Designing an antibody Fv against bacterial thioredoxin

The target is bacterial thioredoxin: MSDGKATVSVTDDSFSDDVLSSSTPVLVDFWATWCGPCKMVAPVLEEIATEKAGQLTVAKIDVDANPATARDFQVVSIPTMILFKDGAPVKRIVGAKGKAALLRELADVV

The starting Fv, numbered sequentially along each chain: VH: QITLKESGPTLVKPTQTLTLTCTVSGFSDASYLDNWIRQPPGKALEWLGVIAKSDYIEYNAAFMSRLTITKDNSKNQVVLTMNNMDPVDTATYYCARRIFYPDGEIKAYWGQGTLVTVSS VL: DIQMTQSPSSLSASVGDRVTITCKASQDIGDYLAWYQQKPGKAPKLLIYDASSRATGVPDRFSGSGYGTDFTFTISSLQPEDIATYFCQQYFTPPFTFGQGTKLEIK

Predicted structure:
Amino acid sequence: MSDGKATVSVTDDSFSDDVLSSSTPVLVDFWATWCGPCKMVAPVLEEIATEKAGQLTVAKIDVDANPATARDFQVVSIPTMILFKDGAPVKRIVGAKGKAALLRELADVV
Amino acid sequence: QITLKESGPTLVKPTQTLTLTCTVSGFSDASYLDNWIRQPPGKALEWLGVIAKSDYIEYNAAFMSRLTITKDNSKNQVVLTMNNMDPVDTATYYCARRIFYPDGEIKAYWGQGTLVTVSS
Amino acid sequence: DIQMTQSPSSLSASVGDRVTITCKASQDIGDYLAWYQQKPGKAPKLLIYDASSRATGVPDRFSGSGYGTDFTFTISSLQPEDIATYFCQQYFTPPFTFGQGTKLEIK
Repeated sequence: MSDGKATVSVTDDSFSDDVLSSSTPVLVDFWATWCGPCKMVAPVLEEIATEKAGQLTVAKIDVDANPATARDFQVVSIPTMILFKDGAPVKRIVGAKGKAALLRELADVV
Repeated sequence: QITLKESGPTLVKPTQTLTLTCTVSGFSDASYLDNWIRQPPGKALEWLGVIAKSDYIEYNAAFMSRLTITKDNSKNQVVLTMNNMDPVDTATYYCARRIFYPDGEIKAYWGQGTLVTVSS
Repeated sequence: DIQMTQSPSSLSASVGDRVTITCKASQDIGDYLAWYQQKPGKAPKLLIYDASSRATGVPDRFSGSGYGTDFTFTISSLQPEDIATYFCQQYFTPPFTFGQGTKLEIK
């Protein structure tokens, strides 16, 4: 039984099914293990995923292991978060943000 | 377990292009960053840029107009190209791999360095 | 760019002394801070990563602490082989900048 993880991991192979075909909006976090700001935003994303369960899915994709999706969506810096709704990217958030800032960015779409 | 070795010219004339090759021996499945770093004689280390396992690249803005980092995975090589060399670019050039293991351990492997002198 | 400022720039100490070097970051870098030892003519050797974690094979007398902007590196009992220049480096965000270094000498 997994405790404490509300975010889900996605891969290049699962992206279409888990993100593009999702019935809820999906906020996708592009990250890597070497990325300091990515690590600082991770707990904030876990909080948002918990609080918005059922309304928003928060997914994470490791760009070192999954370079194709980062390339396909032109992710040129990390962290980058892209909000997908109905199979399309609708919001791009570049750089680490605090919880309040992220929620403000997401408020007009979720 | 992992070794790195820099190779290339040790003397370059002003305005010429420097090309250095870092050859990496050994294997790891973990994420890593391959850094180029230089140290002018008697001075601090200067970070030049990095290429990740995923081919993500970042350059120091002070050098990015004349700096290119590429890699050739078939030869396990990372290549630094630096245009328009000037005597102030005289330094020992290092390549270094920082490895990020899943358990949180970090290891750093450095090449021995190569001194590049830029002089007429 | 994040500047890393080390203090002192040089110091002399006797074998057995406790040695402390500090490093200050111009921005919050969490614990993304490494300490390196560099002997003349050699590449730097990683001693401490993530501000306080000792790299494999590094003697217990070397330690680090800090979070955010203020970091400390300590040698609990100085040995003759510890003569070197010591550098901090932040690896929170590129460029991954180094401190200016601290040259450590034995009296």

Every structure and binding outcome described here comes from prediction, and none has been measured.

Is the heavy-chain L33→V + F100→R mutant predicted to bind worse than the starting design?

Result: No, it is about equivalent. Heavy-chain V33 rests against target W34 as the leucine does. Heavy-chain R100 trades the phenylalanine's contact with target W34 for one with T33, and brings its positive charge near target K39. New packing by heavy-chain S31 and K53 around target T33 and D64 may offset that cost. The starting design remains the parent sequence, the best so far and the base for the next substitution.

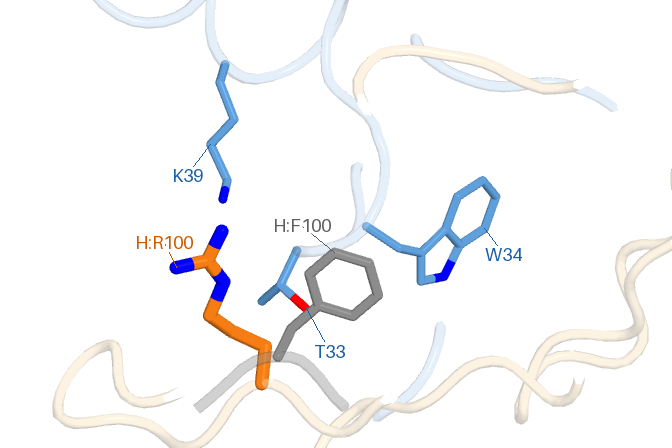
Heavy-chain F100→R beside target T33, W34 and K39, with the old side chain gray, the new one orange and target residues blue. Dashes in these pictures mark polar contacts in a single prediction; the text goes by what most predictions agree on, which may be fewer bonds.

Which better describes light-chain G30→N: a stronger predicted binder than the parent sequence, or a weaker one?

Result: A weaker one. The glycine only grazes target M40, and the mutant has no reliably modelled pose. So faint a contact does not explain the loss.

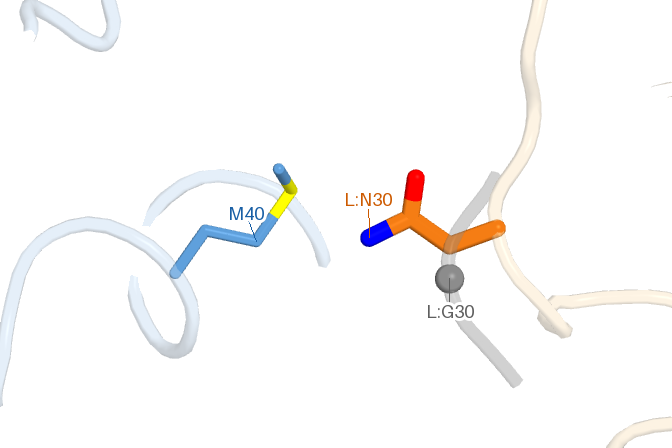
Light-chain G30→N near target M40.

Does the heavy-chain L33→M + K53→Y mutant lose predicted affinity?

Result: Yes, affinity is expected to fall. In the parent sequence, heavy-chain L33 packs against target W34 and heavy-chain K53 brushes target D64. The mutant cannot be placed with confidence, and neither substitution can be singled out as the cause.

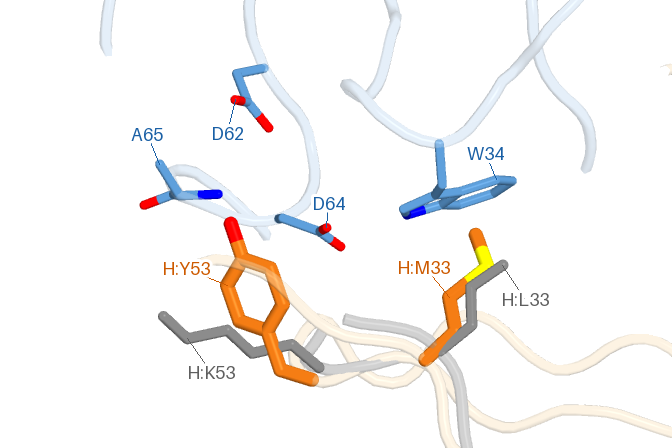
Heavy-chain L33→M + K53→Y laid onto the parent sequence's pose, with target W34, D62, D64 and A65.

Good or bad for predicted binding: heavy-chain A52→L?

Result: Bad. The alanine's methyl group lies against target W34, and with leucine the pose becomes uncertain. There is probably too little room beside the tryptophan for a larger, branched side chain.

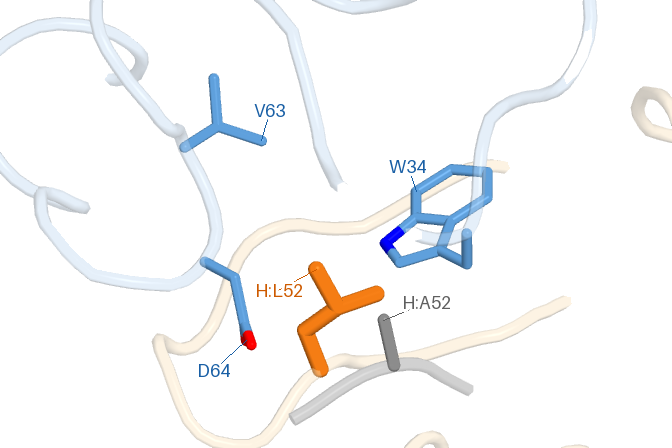
Heavy-chain A52→L with target W34, V63 and D64.

Is heavy-chain E58→Y something I'd regret ordering, going by the predictions?

Result: No, it improves computed binding. The glutamate has no consistent partner on the target, whereas the tyrosine reaches target W34, whose broad indole ring plausibly suits an aromatic neighbor better than a carboxylate. Heavy-chain Y56 also gains packing with target V63 and a hydrogen bond to the V75 backbone, while heavy-chain S31 loses its hydrogen bond to target T33. This mutant becomes the parent sequence.

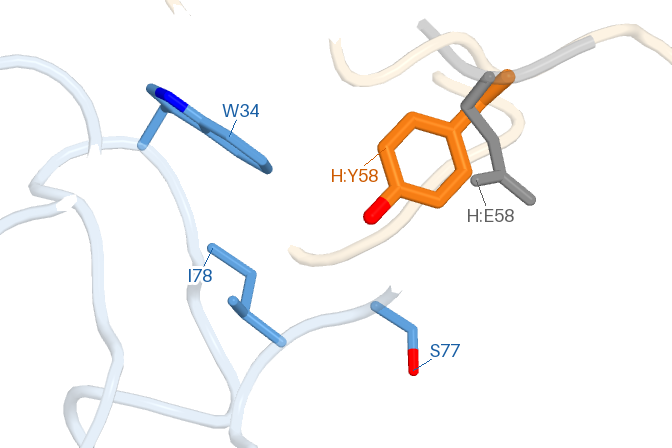
Heavy-chain E58→Y with target W34, S77 and I78.

Is the light-chain F92→W mutant predicted to bind worse than the parent sequence?

Result: Yes, far worse. Light-chain F92 lies against target G36, P37 and M40 at the start of a helix, and its backbone hydrogen-bonds to that of G36. Tryptophan yields no dependable pose, which suggests that this parent sequence accommodates the larger ring poorly.

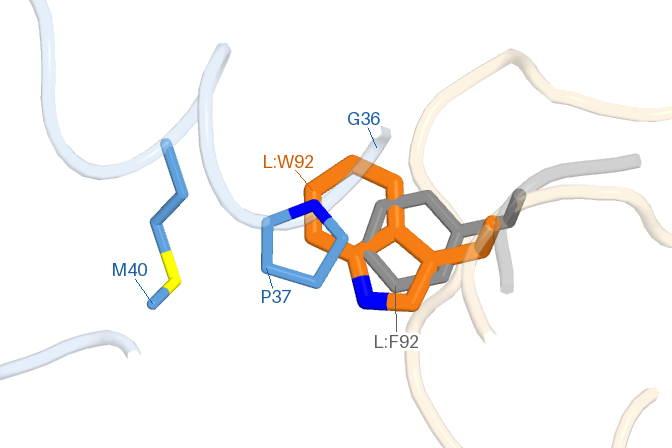
Light-chain F92→W with target G36, P37 and M40.

Is light-chain F92→I modelled as a stronger binder than the parent sequence, or a weaker one?

Result: A much weaker one. Its placement on the target is unresolved. Isoleucine is hydrophobic too, but it branches close to the backbone and may fail to cover target G36, P37 and M40 as a flat ring does.

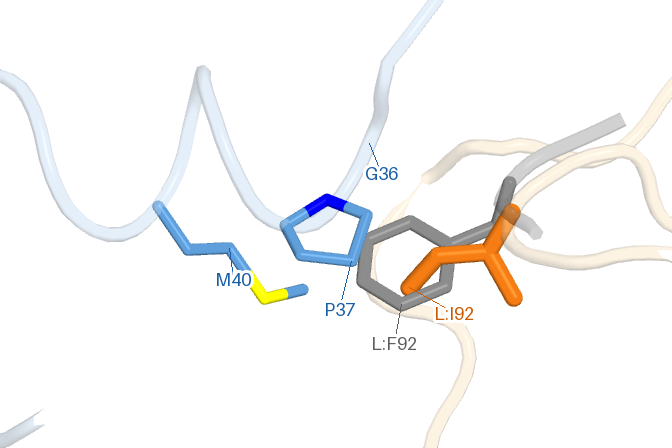
Light-chain F92→I with target G36, P37 and M40.

Does the heavy-chain Y56→W mutant lose predicted affinity?

Result: Yes, a great deal. Heavy-chain Y56 nestles among target W34, V63, V75, V76 and S77 and hydrogen-bonds to the V75 backbone. The mutant gives no trustworthy complex, and a reasonable inference is that tryptophan is too bulky for the space between these loops.

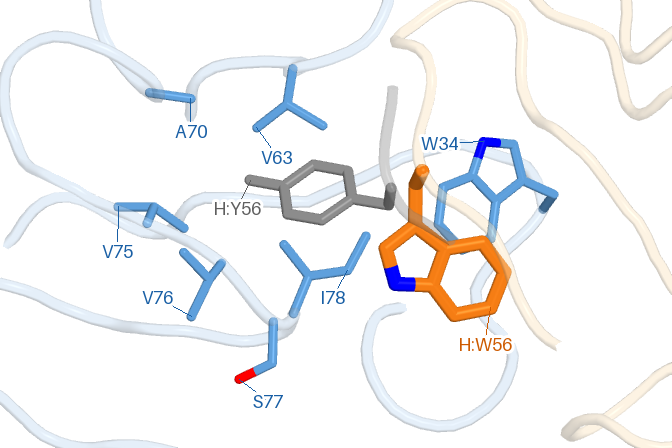
Heavy-chain Y56→W among target W34, V63, V75, V76, S77 and I78.

Good or bad for predicted binding: heavy-chain F100→G + light-chain Y32→F?

Result: Very bad. In the parent sequence, heavy-chain F100 contacts target W34 and light-chain Y32 contacts target G36, but the mutant's pose is uncertain. Removing a whole ring is chemically more drastic than removing a hydroxyl, although this pair cannot show which loss matters.

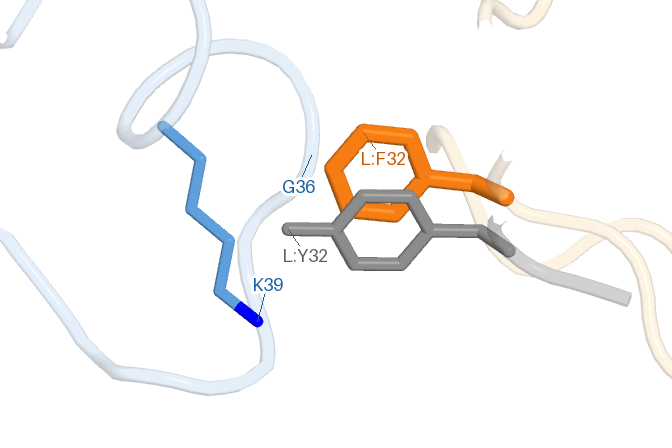
Light-chain Y32→F with target G36 and K39.

Would I regret ordering light-chain Y32→D?

Result: No, it improves predicted binding. The tyrosine's packing against target G36 gives way to a salt bridge between the aspartate and target K39. Pairing with that positive charge probably accounts for the gain, and light-chain D32 joins the parent sequence.

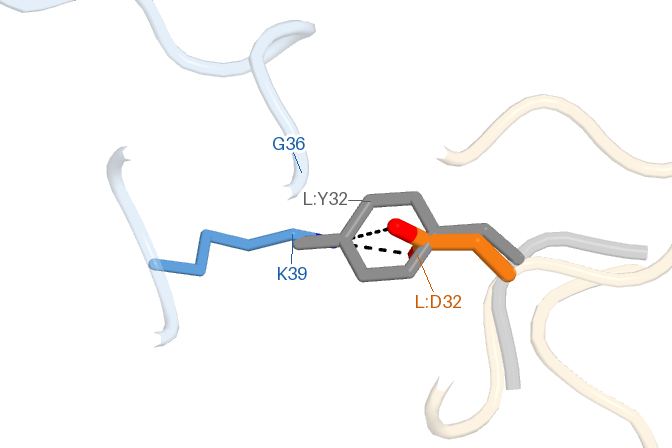
Light-chain Y32→D with target G36 and K39.

Is the heavy-chain Y58→F mutant expected to bind worse than the parent sequence?

Result: No, it is about equivalent. Either ring packs against target W34, suggesting that the hydroxyl adds little in this setting. The parent sequence keeps its tyrosine.

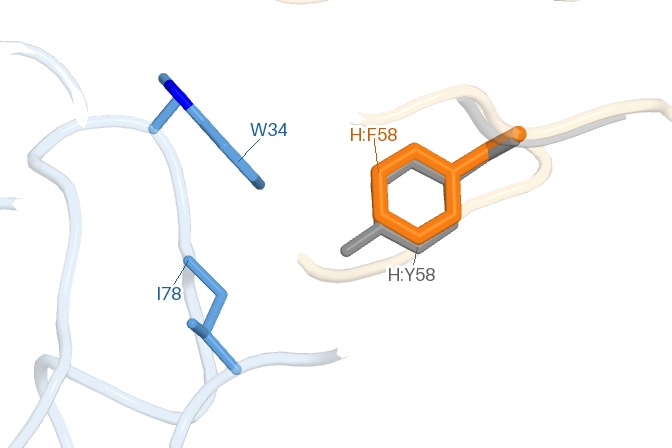
Heavy-chain Y58→F with target W34 and I78.

Which better describes heavy-chain F100→Y: a stronger predicted binder than the parent sequence, or a weaker one?

Result: A far weaker one. Heavy-chain F100 sits against target T33 and W34, and adding a hydroxyl leaves the Fv without a reliable pose. The contacts do not reveal why.

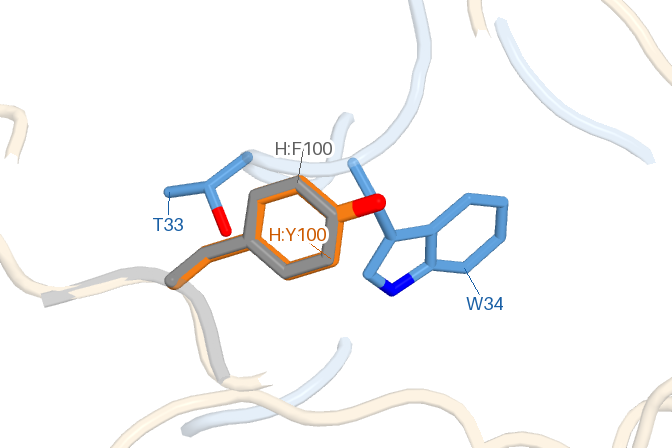
Heavy-chain F100→Y laid onto the parent sequence's pose, with target T33 and W34.

Does the heavy-chain F100→Y + light-chain D32→F mutant lose predicted affinity?

Result: No, it is expected to gain affinity. Heavy-chain Y100 keeps the packing against target T33 and W34. Light-chain F32 gives up the salt bridge and lies against target G36 and K39, perhaps using the lysine's hydrocarbon stem. Both substitutions enter the parent sequence.

Only light-chain position 32 separates this mutant from the previous one, so phenylalanine is favored over aspartate there when heavy-chain Y100 is present. Whether the tyrosine itself helps is unknown, because light-chain D32→F is not tested on the F100 parent sequence alone.

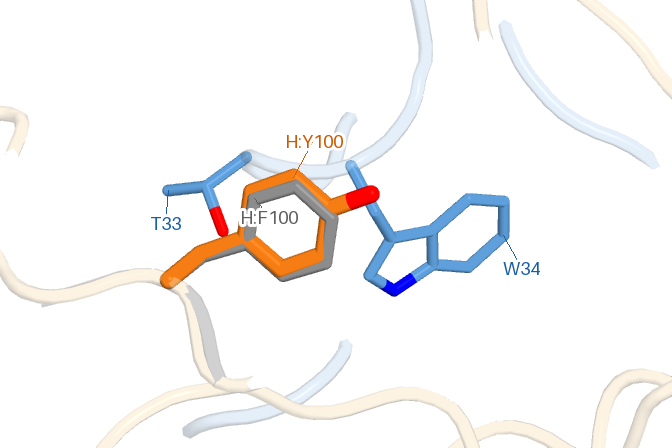
Heavy-chain F100→Y with target T33 and W34.

Good or bad for predicted binding: heavy-chain Y56→L?

Result: Very good. Leucine keeps contact with target W34, V76 and I78 but gives up V63, V75 and S77, including the hydrogen bond to the V75 backbone. Meanwhile heavy-chain Y58 gains packing against target S77 and a hydrogen bond to the I78 backbone. The smaller side chain may let its neighbor settle onto this loop. Heavy-chain L56 is carried forward.

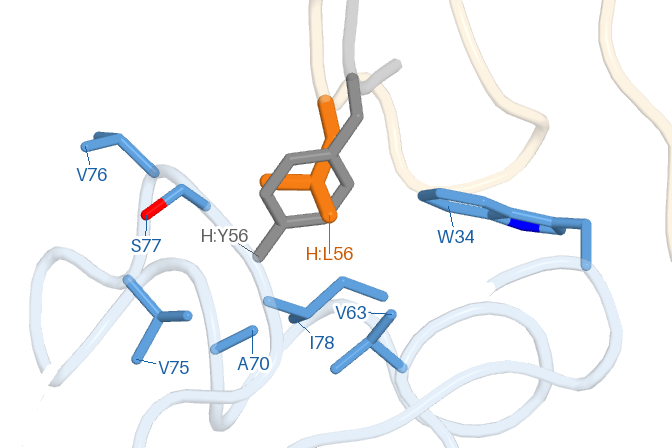
Heavy-chain Y56→L among target W34, V63, V75, V76, S77 and I78.

Is light-chain F32→L something I'd regret ordering?

Result: Not really; predicted binding is about unchanged. Leucine only skims target G36 and K39, where phenylalanine packs against them, so close ring contact seems dispensable here. The parent sequence retains light-chain F32.

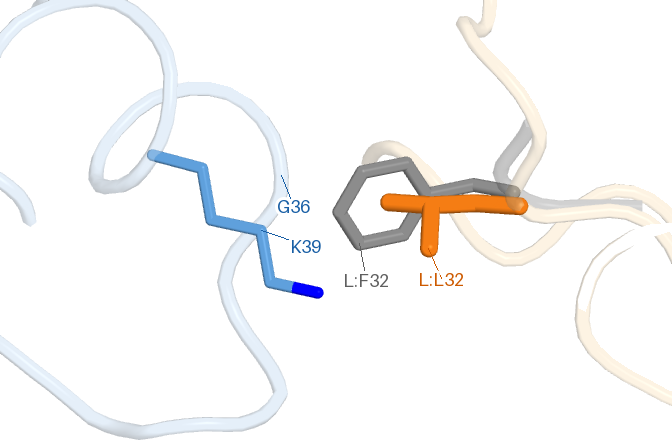
Light-chain F32→L with target G36 and K39.

Is light-chain F92→W, made on the current parent sequence, predicted to worsen binding?

Result: No, it is about equivalent. Tryptophan preserves both the backbone hydrogen bond with target G36 and the packing against G36, P37 and M40. Since the earlier test of this substitution, the parent sequence has changed at heavy-chain 56 and 100 and light-chain 32, and the revised interface may be better able to absorb a larger ring. Light-chain F92 stays.

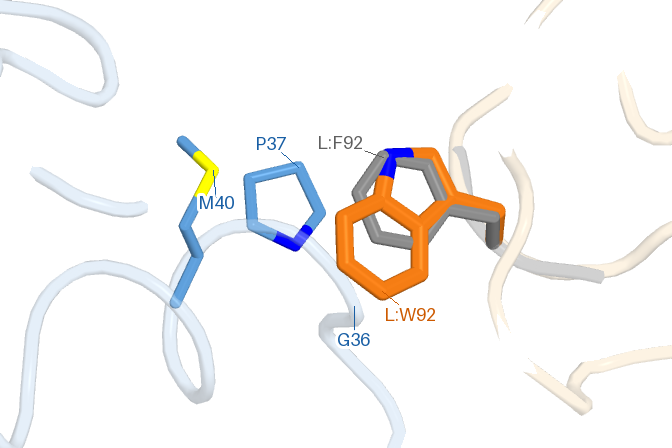
Light-chain F92→W beside target G36, P37 and M40.

Is heavy-chain S31→E + light-chain Y91→F a stronger predicted binder than the parent sequence, or a weaker one?

Result: A much weaker one. Heavy-chain S31 hydrogen-bonds to target D64. Glutamate bonds to target T33 instead, but places a negative charge near target D62 and D64. Light-chain position 91 makes only glancing contact with target W34 with either ring. Charge repulsion is the likelier explanation, although the substitutions are not tested separately. Neither is kept.

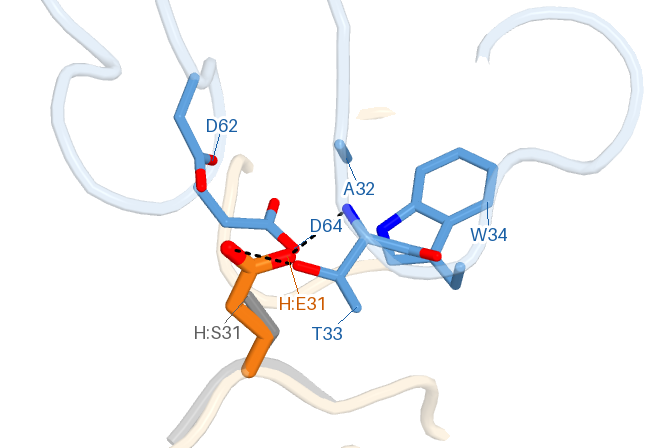
Heavy-chain S31→E with target A32, T33, W34, D62 and D64.

The best design overall carries heavy-chain Y56→L + E58→Y + F100→Y and light-chain Y32→F. It is predicted to bind far better than the start, and its interface is modelled with confidence.

Its sequence: VH: QITLKESGPTLVKPTQTLTLTCTVSGFSDASYLDNWIRQPPGKALEWLGVIAKSDLIYYNAAFMSRLTITKDNSKNQVVLTMNNMDPVDTATYYCARRIYYPDGEIKAYWGQGTLVTVSS VL: DIQMTQSPSSLSASVGDRVTITCKASQDIGDFLAWYQQKPGKAPKLLIYDASSRATGVPDRFSGSGYGTDFTFTISSLQPEDIATYFCQQYFTPPFTFGQGTKLEIK

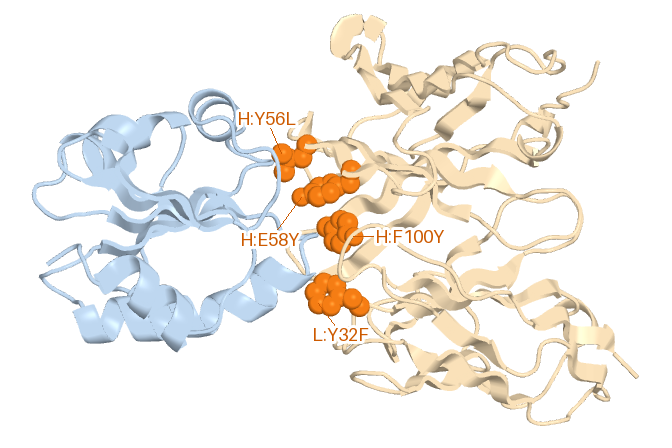
The whole final complex, with the target pale blue, the binder pale orange and side chains that differ from the start as orange spheres.

The predictions favor a binder that surrounds target W34 with nonpolar surface of suitable size: small alanine at heavy-chain 52, leucines at heavy-chain 33 and 56, and aromatic rings at heavy-chain 58 and 100. Heavy-chain L56 and Y58 also engage the target loop from V76 to I78. At target D64, the favored design uses small, neutral hydrogen-bond donors, heavy-chain S31 and S54, with K53 packed alongside.

On the target helix, the predictions favor an aromatic ring at light-chain 92 over target G36, P37 and M40, with phenylalanine more dependable than tryptophan. Light-chain 32 is best chosen together with heavy-chain 100. Aspartate helps alongside heavy-chain F100, whereas phenylalanine or leucine does much better alongside heavy-chain Y100.

The predictions disfavor extra bulk at heavy-chain 52, tryptophan at heavy-chain 56, isoleucine at light-chain 92, asparagine at light-chain 30 and, less certainly, a negative charge facing target D62 and D64. Because the same substitution can fare differently as the parent sequence changes, each preference is worth rechecking in a new background.